The target, a transcription elongation factor: MGGRKRKKVVKRVPKRLPTVFSCPECGGKAVRIDIDREAGTARVKCGRCKLEALIPISSIESAVDAYGKFIDDYYGGGKFIVQRKAAQTS

The starting antibody Fv: VH: EVQLVQSGAEVKKPGSSVKVSCKASGGTFSNLDISWVRQAPGQGLEWMGGIKRVIDTTNYAQKFQGRVTITADESTSTAYMELSSLRSEDTAVYYCARLLLSLLGGFSWGQGTLVTVSS VL: NFMLTQPHSVSESPGKTVTISCTRSSGSIDDYDVYWYQQRPGSAPTTVIYRDSERASGVPDRFSGSIDSSSNSASLTISGLKTEDEADYYCQSYDYSTYGYVFGGGTKLTVL

In silico complex, binder last:
């Protein structure tokens, strides 16, 4: 179930929508989001530059919602960023 | 370190438009995320808007909505800010700035572009 | 959608300590990190403090940043003042309502 504006059309075997997103740090399309409902967090990690965040989420928030919160956190100073490597910005 | 180099100073007449360029160098440019900030003589810093190419969005401060257009050309690693319907109050230094959280911990600033609007 | 209010000017003697405040008008100062920029006449701003309290590379340890949640404010403290610290200082924070940034009005520091 995506959070897109248009009504979703599913025409093939059931599978999750892709959850790979663009990284605001390196620009790579390598951000994956793992939801932990029991912890109430989403782990956001860029497979390219290894940027990582633990984003607080409510029980109804999706990967797309977590990505939006991660983007706002990144541009707001990265309060929830847990791993950063200086070499990945050069 | 990523460096931002802006186009040179401009003198403009009221009612015209100005387009300032901001070229990023020293790294990959697939994440060309640029904010534009201006400073009138003797005044403070004022955010005008920004482009986030990584999420394909452009946002403008309400004061400039309708007069400012921010674009980017990733093939040349250059962002642009165009301000239309210029008035004398638009005389200012215009800065581009880039947020790279892990490298600089805030904005990395271009050198500024003086735009003078006079009749 | 909020303002950051700074004193217009502060002054202090060499060797002393000055504190520049930055008060958020609505919402919480804790929502997003506060950044501090130094601007000398004729120059672009440069970062001195990021993420509330982290010094940028090359910034002397006499510069420090802090947050006071109870007064909804941030502070830049410069100890052991030197004449080269004379500059304009701006705080900045992210504004979720505009997906953009708010700067404080700026503080002119004079070292007498």
């Amino acid at each position: 179930m995506g959070g897109r504006k248009r009504k979703k059309v599913v025409k093939r075997v059931p599978k999750r929508l892709p959850t790979v997103f663009s990284c605001p740090e390196c620009g790579g399309k390598a951000v994956r989001i793992d939801i932990d409902r029991e912890a109430g967090t989403a782990r956001v990690k860029c497979g390219r530059c290894k940027l990582e965040a633990l984003i607080p989420i409510s029980s109804i928030e999706s990967a797309v919602d977590a990505y939006g919160k991660f983007i706002d956190d990144y541009y707001g100073g990265g309060k929830f960023i847990v791993q950063r490597k200086a070499a990945q910005t050069s | 370190e990523v460096q931002l180099v802006q186009s040179g100073a401009e003198v403009k007449k009221p009612g015209s438009s100005v387009k300032v360029s901001c070229k990023a160098s020293g790294g990959t440019f697939s994440n060309l995320d640029i904010s534009w900030v201006r400073q009138a003589p003797g005044q403070g810093l004022e955010w005008m808007g920004g482009i986030k190419r990584v999420i394909d969005t452009t946002n403008y401060a309400q004061k400039f909505q309708g007069r400012v257009t921010i674009t980017a050309d990733e093939s040349t690693s250059t962002a642009y800010m165009e301000l239309s319907s210029l008035r004398s109050e638009d005389t200012a230094v215009y800065y581009c700035a880039r947020l790279l959280l892990s490298l600089l911990g805030g904005f990395s600033w271009g050198q500024g572009t003086l735009v003078t609007v006079s009749s | 959608n909020f303002m950051l209010t700074q004193p217009h000017s502060v002054s202090e003697s060499p060797g002393k300590t000055v504190t520049i405040s930055c008060t958020r008008s609505s919402g919480s100062i804790d929502d997003y990190d506060v950044y501090w920029y130094q601007q000398r006449p004729g120059s672009a701003p440069t970062t001195v403090i990021y993420r509330d309290s982290e010094r940028a590379s090359g910034v002397p340890d006499r510069f420090s940043g802090s947050i006071d949640s109870s007064s909804n404010s941030a502070s830049l403290t410069i100890s052991g003042l030197k004449t080269e610290d004379e500059a304009d200082y701006y705080c900045q924070s992210y504004d979720y309502s505009t997906y953009g940034y708010v700067f404080g009005g700026g503080t002119k520091l004079t070292v007498l």

The site centred on a target helix bearing Ile71, Asp72, Tyr74, Tyr75 and Gly76, the following loop through Lys79, and a second loop at Pro24 and Glu25. In the starting design, VH reached from that second loop to the helix, while VL covered the stretch from Asp72 to Lys79.

Binder residues are marked VH or VL, unmarked residues are the target's, and numbering is sequential along each chain. All structures and binding effects are model predictions, and experiments might show something different.

## Mutant 1: VH I55W

With VH I55W included, the binder was predicted to fall far short of the starting design. VH Ile55, in CDR-H2, had packed against Ile71, and the tryptophan mutant could not be placed reliably. The large ring may have been too bulky to sit beside the helix.

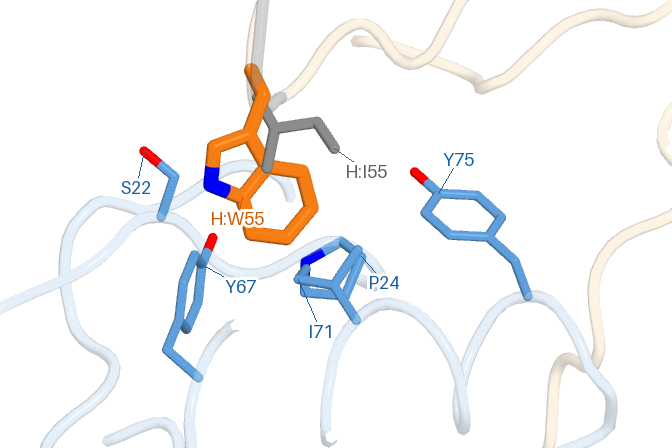
VH I55W overlaid on the earlier pose near Tyr67, Ile71 and Tyr75, with the old side chain gray, the new one orange and target residues blue. Only one of the repeated predictions is pictured each time, with dashes for its possible hydrogen bonds; a bond that most other predictions lack is treated as absent in the text.

## Mutant 2: VH L101I + VL Y96S

With VH L101I + VL Y96S, predicted binding improved, and both mutations were kept. In CDR-H3, VH Leu101 had touched Tyr74, Gly77 and Ile81 and made a backbone hydrogen bond to Tyr74. The isoleucine lay against Ala86 and Ala87 in a shifted pose. In CDR-L3, VL Ser96 gave up most of the tyrosine's contact with Asp72, which VL Tyr32 now met. Neither mutation could be credited alone.

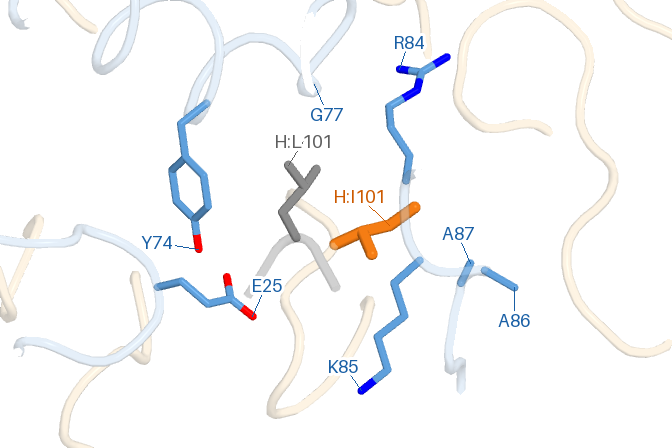
VH L101I with Tyr74, Gly77, Ala86 and Ala87.

## Mutant 3: VH K52F + VL Y94A

Introducing VH K52F + VL Y94A brought a steep decline in predicted binding. VH Lys52 had rested on Tyr75, while VL Tyr94 had hydrogen-bonded to Asp72 and packed against Asp72, Tyr75 and Gly76. No dependable pose emerged, perhaps because two supports for the same helix changed at once.

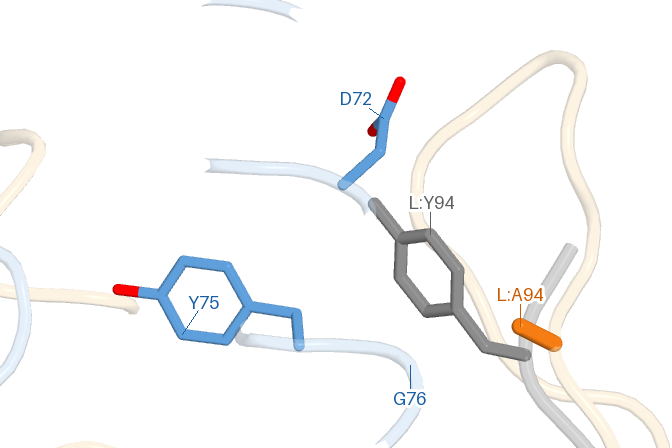
VL Y94A overlaid on the earlier pose beside Asp72, Tyr75 and Gly76.

## Mutant 4: VL D33F + VL Y94S

Carrying VL D33F + VL Y94S, the binder was predicted to trail the best design so far by a wide margin. VL Asp33, in CDR-L1, had formed a salt bridge with Lys79 and a backbone hydrogen bond with Gly76, whereas the uncharged phenylalanine only grazed Gly77 and Gly78. VL Ser94 lost the bond to Asp72, and the pose moved. Either loss could have mattered.

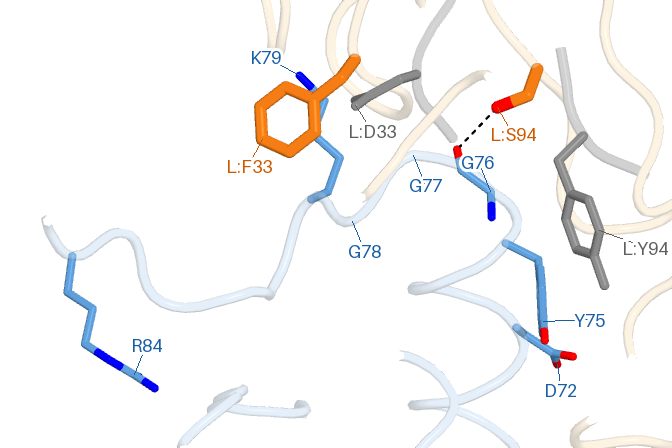
VL D33F + VL Y94S with Asp72, Tyr75, Gly76 and Lys79.

## Mutant 5: VH I55T + VH I101T

With VH I55T + VH I101T, modelled binding held about steady, and the pair was not adopted. Packing on Ile71 at VH position 55, and on Ala86 and Ala87 at VH position 101, dwindled to light contact with Ile71 and Ala87. Those hydrophobic contacts apparently contributed little.

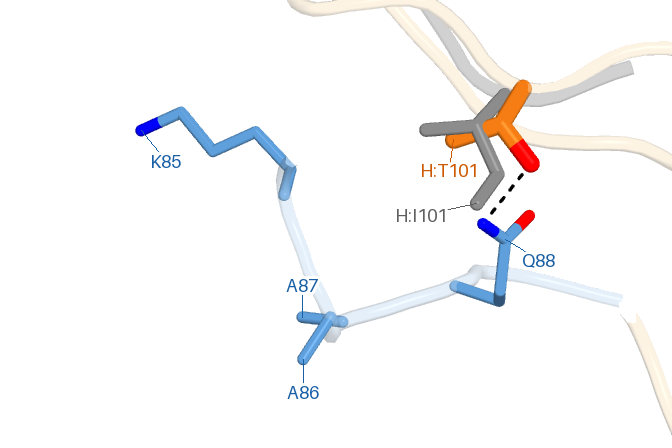
VH I101T with Lys85, Ala86, Ala87 and Gln88.

## Mutant 6: VH L100G

Introducing VH L100G gave a large drop in predicted binding. VH Leu100 had lain against Tyr74 and Tyr75, but glycine hardly reached Tyr75. The pose shifted, and Tyr75 also lost its hydrogen bond with VH Asp33 and its packing with VL Tyr101. The leucine probably both covered the aromatic pair and steadied CDR-H3.

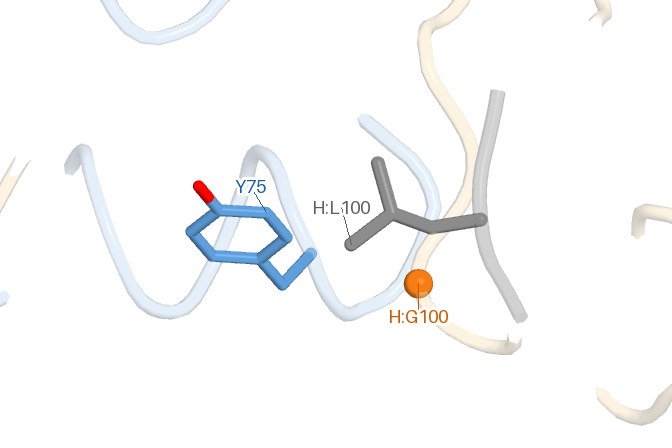
VH L100G near Tyr75, with the earlier binder overlaid on the new pose.

## Mutant 7: VL Y94G

As long as VL Y94G was included, the binder was expected to do far worse than the best design so far. Without the side chain that had engaged Asp72, Tyr75 and Gly76, no convincing pose was found. This single mutation suggested that losing VL Tyr94 could account for much of the decline in mutants 3 and 4.

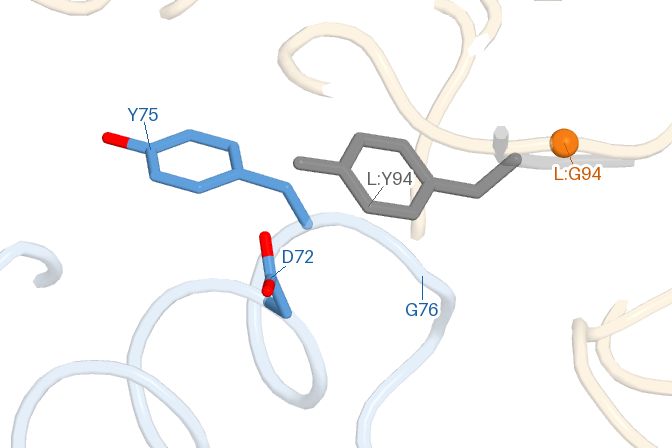
VL Y94G overlaid on the earlier pose beside Asp72, Tyr75 and Gly76.

## Mutant 8: VH S102N + VL Y32T

With VH S102N + VL Y32T, predicted binding stayed roughly level, and neither was kept. VH Ser102 had only brushed Glu25 and Tyr74, while the asparagine packed against Glu25 and Leu51 and made a backbone hydrogen bond to Glu25. VL Thr32 lost most of the tyrosine's contact with Asp72 and Gly76. The shifted pose broke both Lys79 salt bridges but added VH contacts with Cys26, Cys49 and Tyr75, so gains may have offset losses.

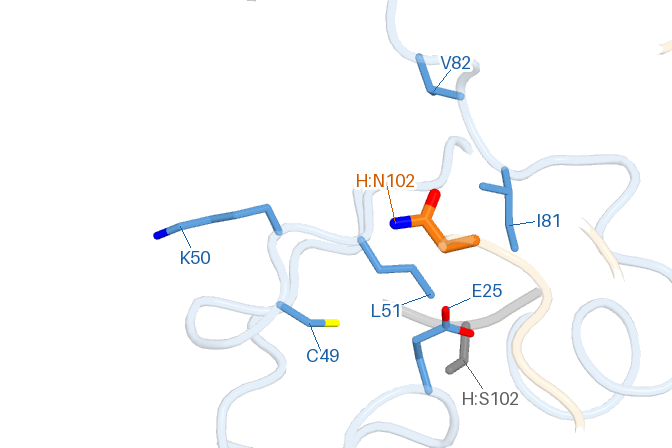
VH S102N near Glu25, Cys49 and Leu51, with the earlier binder overlaid on the new pose.

## Mutant 9: VL Y32T + VL Y99T

Introducing VL Y32T + VL Y99T led to a decline in computed binding. VL Thr32 met Gly76 but not Asp72, and VL Thr99 lost the tyrosine's faint contact with Asp72. Both Lys79 salt bridges and the packing of VL Tyr94 on Asp72 disappeared, as in mutant 8. That repetition hinted that VL Tyr32 helped position its neighbours.

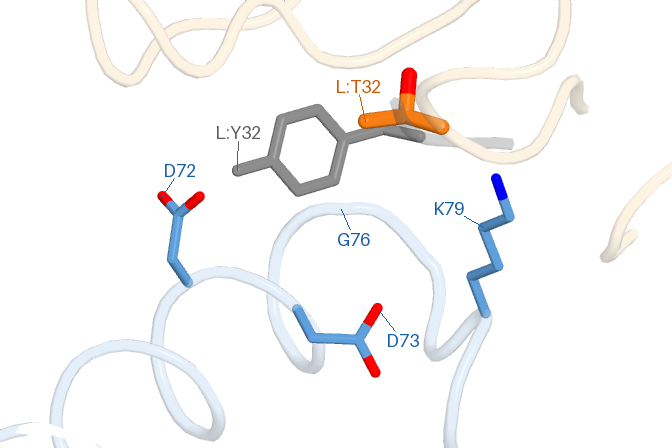
VL Y32T with Asp72, Asp73, Gly76 and Lys79.

## Mutant 10: VH K52R + VH S102T

Carrying VH K52R + VH S102T, the binder was predicted to outbind the best design so far, and it took that place. VH Arg52 rested on Tyr75 as the lysine had, a pairing that suits long, positive side chains. VH Thr102 added only a glancing contact with Lys85 to the serine's light ones with Glu25 and Tyr74. These small differences did not explain the gain.

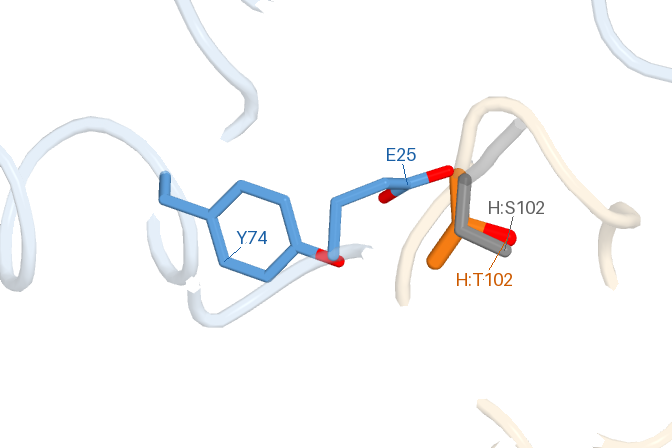
VH S102T with Glu25 and Tyr74.

## Mutant 11: VH R52P + VL Y101L

With VH R52P + VL Y101L, predicted binding weakened sharply, and the pose became uncertain. VH Arg52 had packed against Tyr75, and VL Tyr101 had hydrogen-bonded to that residue's backbone. Leucine has no hydroxyl for this bond and proline may have distorted CDR-H2, but their effects could not be separated.

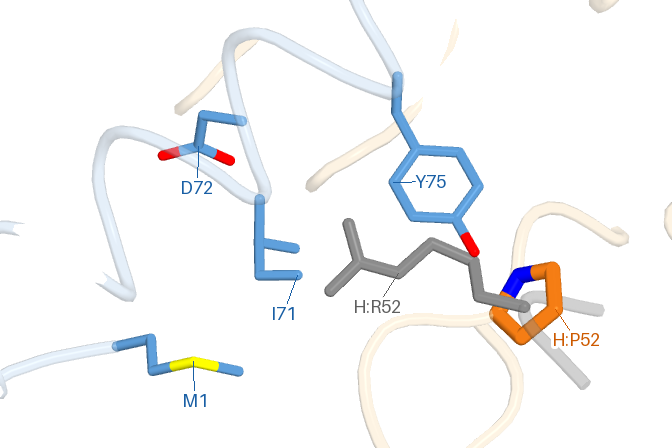
VH R52P overlaid on the earlier pose near Ile71, Asp72 and Tyr75.

## Mutant 12: VH S30N

Introducing VH S30N yielded an improvement in predicted binding, and it was carried forward. VH Ser30, in CDR-H1, had by then no lasting contact, and the asparagine only skimmed Glu25. The pose shifted, bringing VH Leu103 onto Gln83 and taking VL Tyr50 off Ala87, so the benefit may have been indirect.

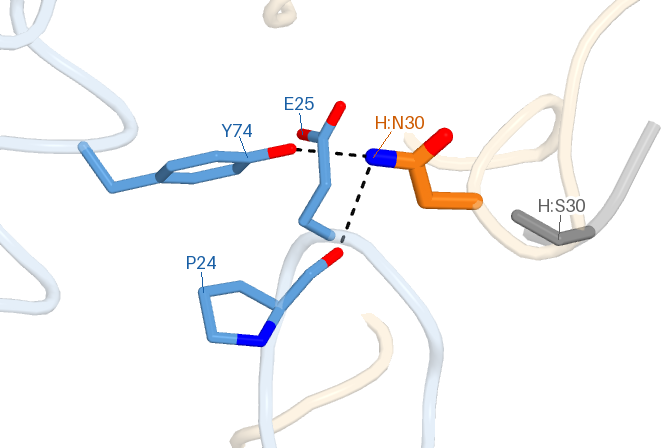
VH S30N near Pro24, Glu25 and Tyr74, with the earlier binder overlaid on the new pose.

## Mutant 13: VH R53S + VH T102S

With VH R53S + VH T102S included, the binder was expected to underperform the best design so far. VH Ser53 lost the arginine's slight contact with Tyr75. VH Thr102 had come to pack against Glu25, which the serine barely reached, and VH Leu103 left Gln83 as the pose moved. The threonine's methyl group may have helped seat CDR-H3, though no mutant isolated it.

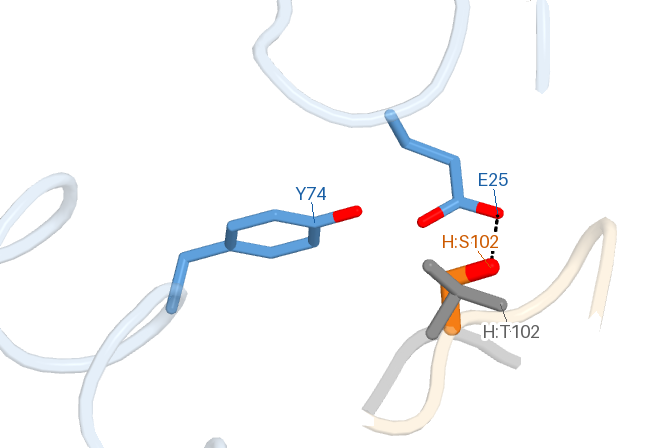
VH T102S with Glu25 and Tyr74.

## Mutant 14: VL D31G + VL D52H

With VL D31G + VL D52H, modelled binding weakened greatly. VL Asp31 had grazed Lys79 and VL Asp52, in CDR-L2, had formed a salt bridge with it. Neither replacement held a contact, and the bridge from VL Asp33 went too. Removing two negative charges near the lysine was a plausible cause, although mutant 8 had lost both bridges at no net cost.

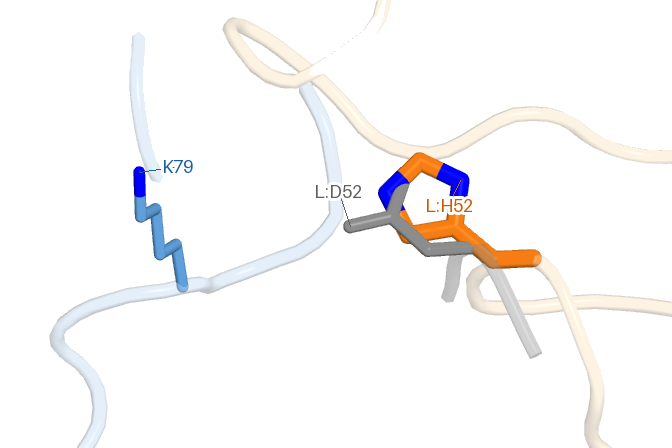
VL D52H with Lys79.

## Mutant 15: VH F29M + VL Y32Q

Introducing VH F29M + VL Y32Q produced a large decline in predicted binding. VH Met29 reached Cys26, where the phenylalanine had made no stable contact, but VL Gln32 lost Asp72 and scarcely met Gly76. Despite new VL contacts with Gly77, the shifted pose cost VL Asp33 its backbone bond to Gly76. This again fitted a positioning role for VL Tyr32 without proving it.

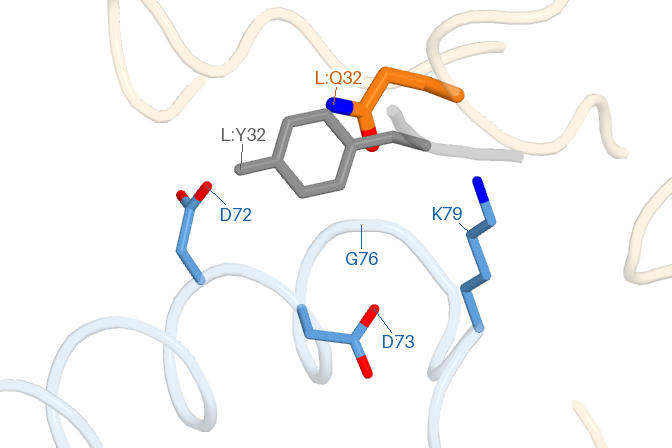
VL Y32Q with Asp72, Asp73, Gly76 and Lys79.

## Mutant 16: VH N30S + VH I101Y

Carrying VH N30S + VH I101Y, the binder was predicted to fall far behind the best design so far. VH Ser30 lost the light touch on Glu25, and neither residue at VH position 101 held a contact. VH Leu103 left Gln83, and VL Asp33 lost a salt bridge with Arg84. Undoing mutant 12 probably contributed, while the tyrosine's part remained unclear.

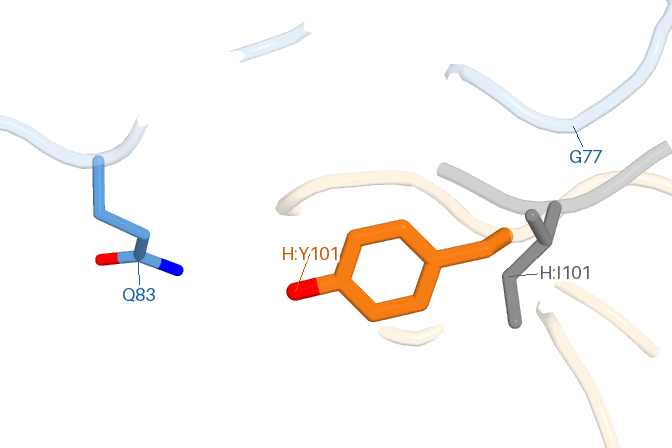
VH I101Y with Gly77 and Gln83.

## The final design

Mutant 12 was the best overall, combining VH S30N + VH K52R + VH L101I + VH S102T + VL Y96S. It had a confidently modelled interface and was predicted to bind far better than the starting design.

Its sequence: VH: EVQLVQSGAEVKKPGSSVKVSCKASGGTFNNLDISWVRQAPGQGLEWMGGIRRVIDTTNYAQKFQGRVTITADESTSTAYMELSSLRSEDTAVYYCARLLITLLGGFSWGQGTLVTVSS VL: NFMLTQPHSVSESPGKTVTISCTRSSGSIDDYDVYWYQQRPGSAPTTVIYRDSERASGVPDRFSGSIDSSSNSASLTISGLKTEDEADYYCQSYDSSTYGYVFGGGTKLTVL

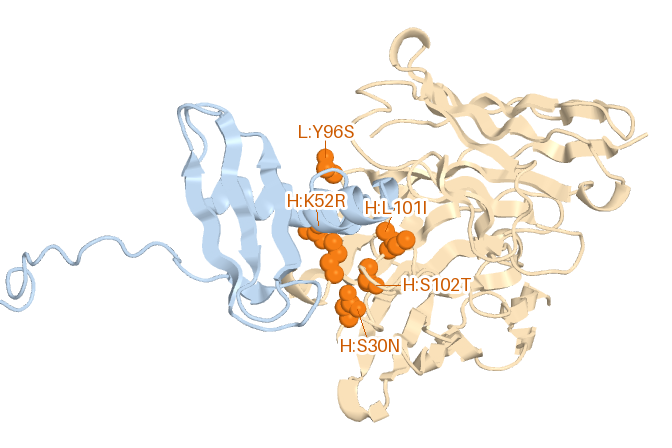
The final complex, with the target pale blue, the binder pale orange and side chains that differ from the start as orange spheres.

## What the target wanted

Above all, the predictions favored a close fit around Asp72 to Gly76. Single mutations gave the clearest support for VL Tyr94, with its ring and hydroxyl, and for hydrophobic VH Leu100 against Tyr74 and Tyr75. Paired mutations pointed to an aromatic VL Tyr32, a hydrogen-bonding VL Tyr101 and a long, positive side chain at VH position 52.

On the flanks, the predictions favored acidic VL Asp33 and VL Asp52 facing Lys79, and small polar VH Asn30 and VH Thr102 near Glu25, with VH Leu103 against Leu51 and Gln83. VH positions 55 and 101 tolerated threonine. The changes to avoid were shrinking VL Tyr94 or VH Leu100, placing tryptophan at VH position 55 and, less certainly, removing the acids around Lys79.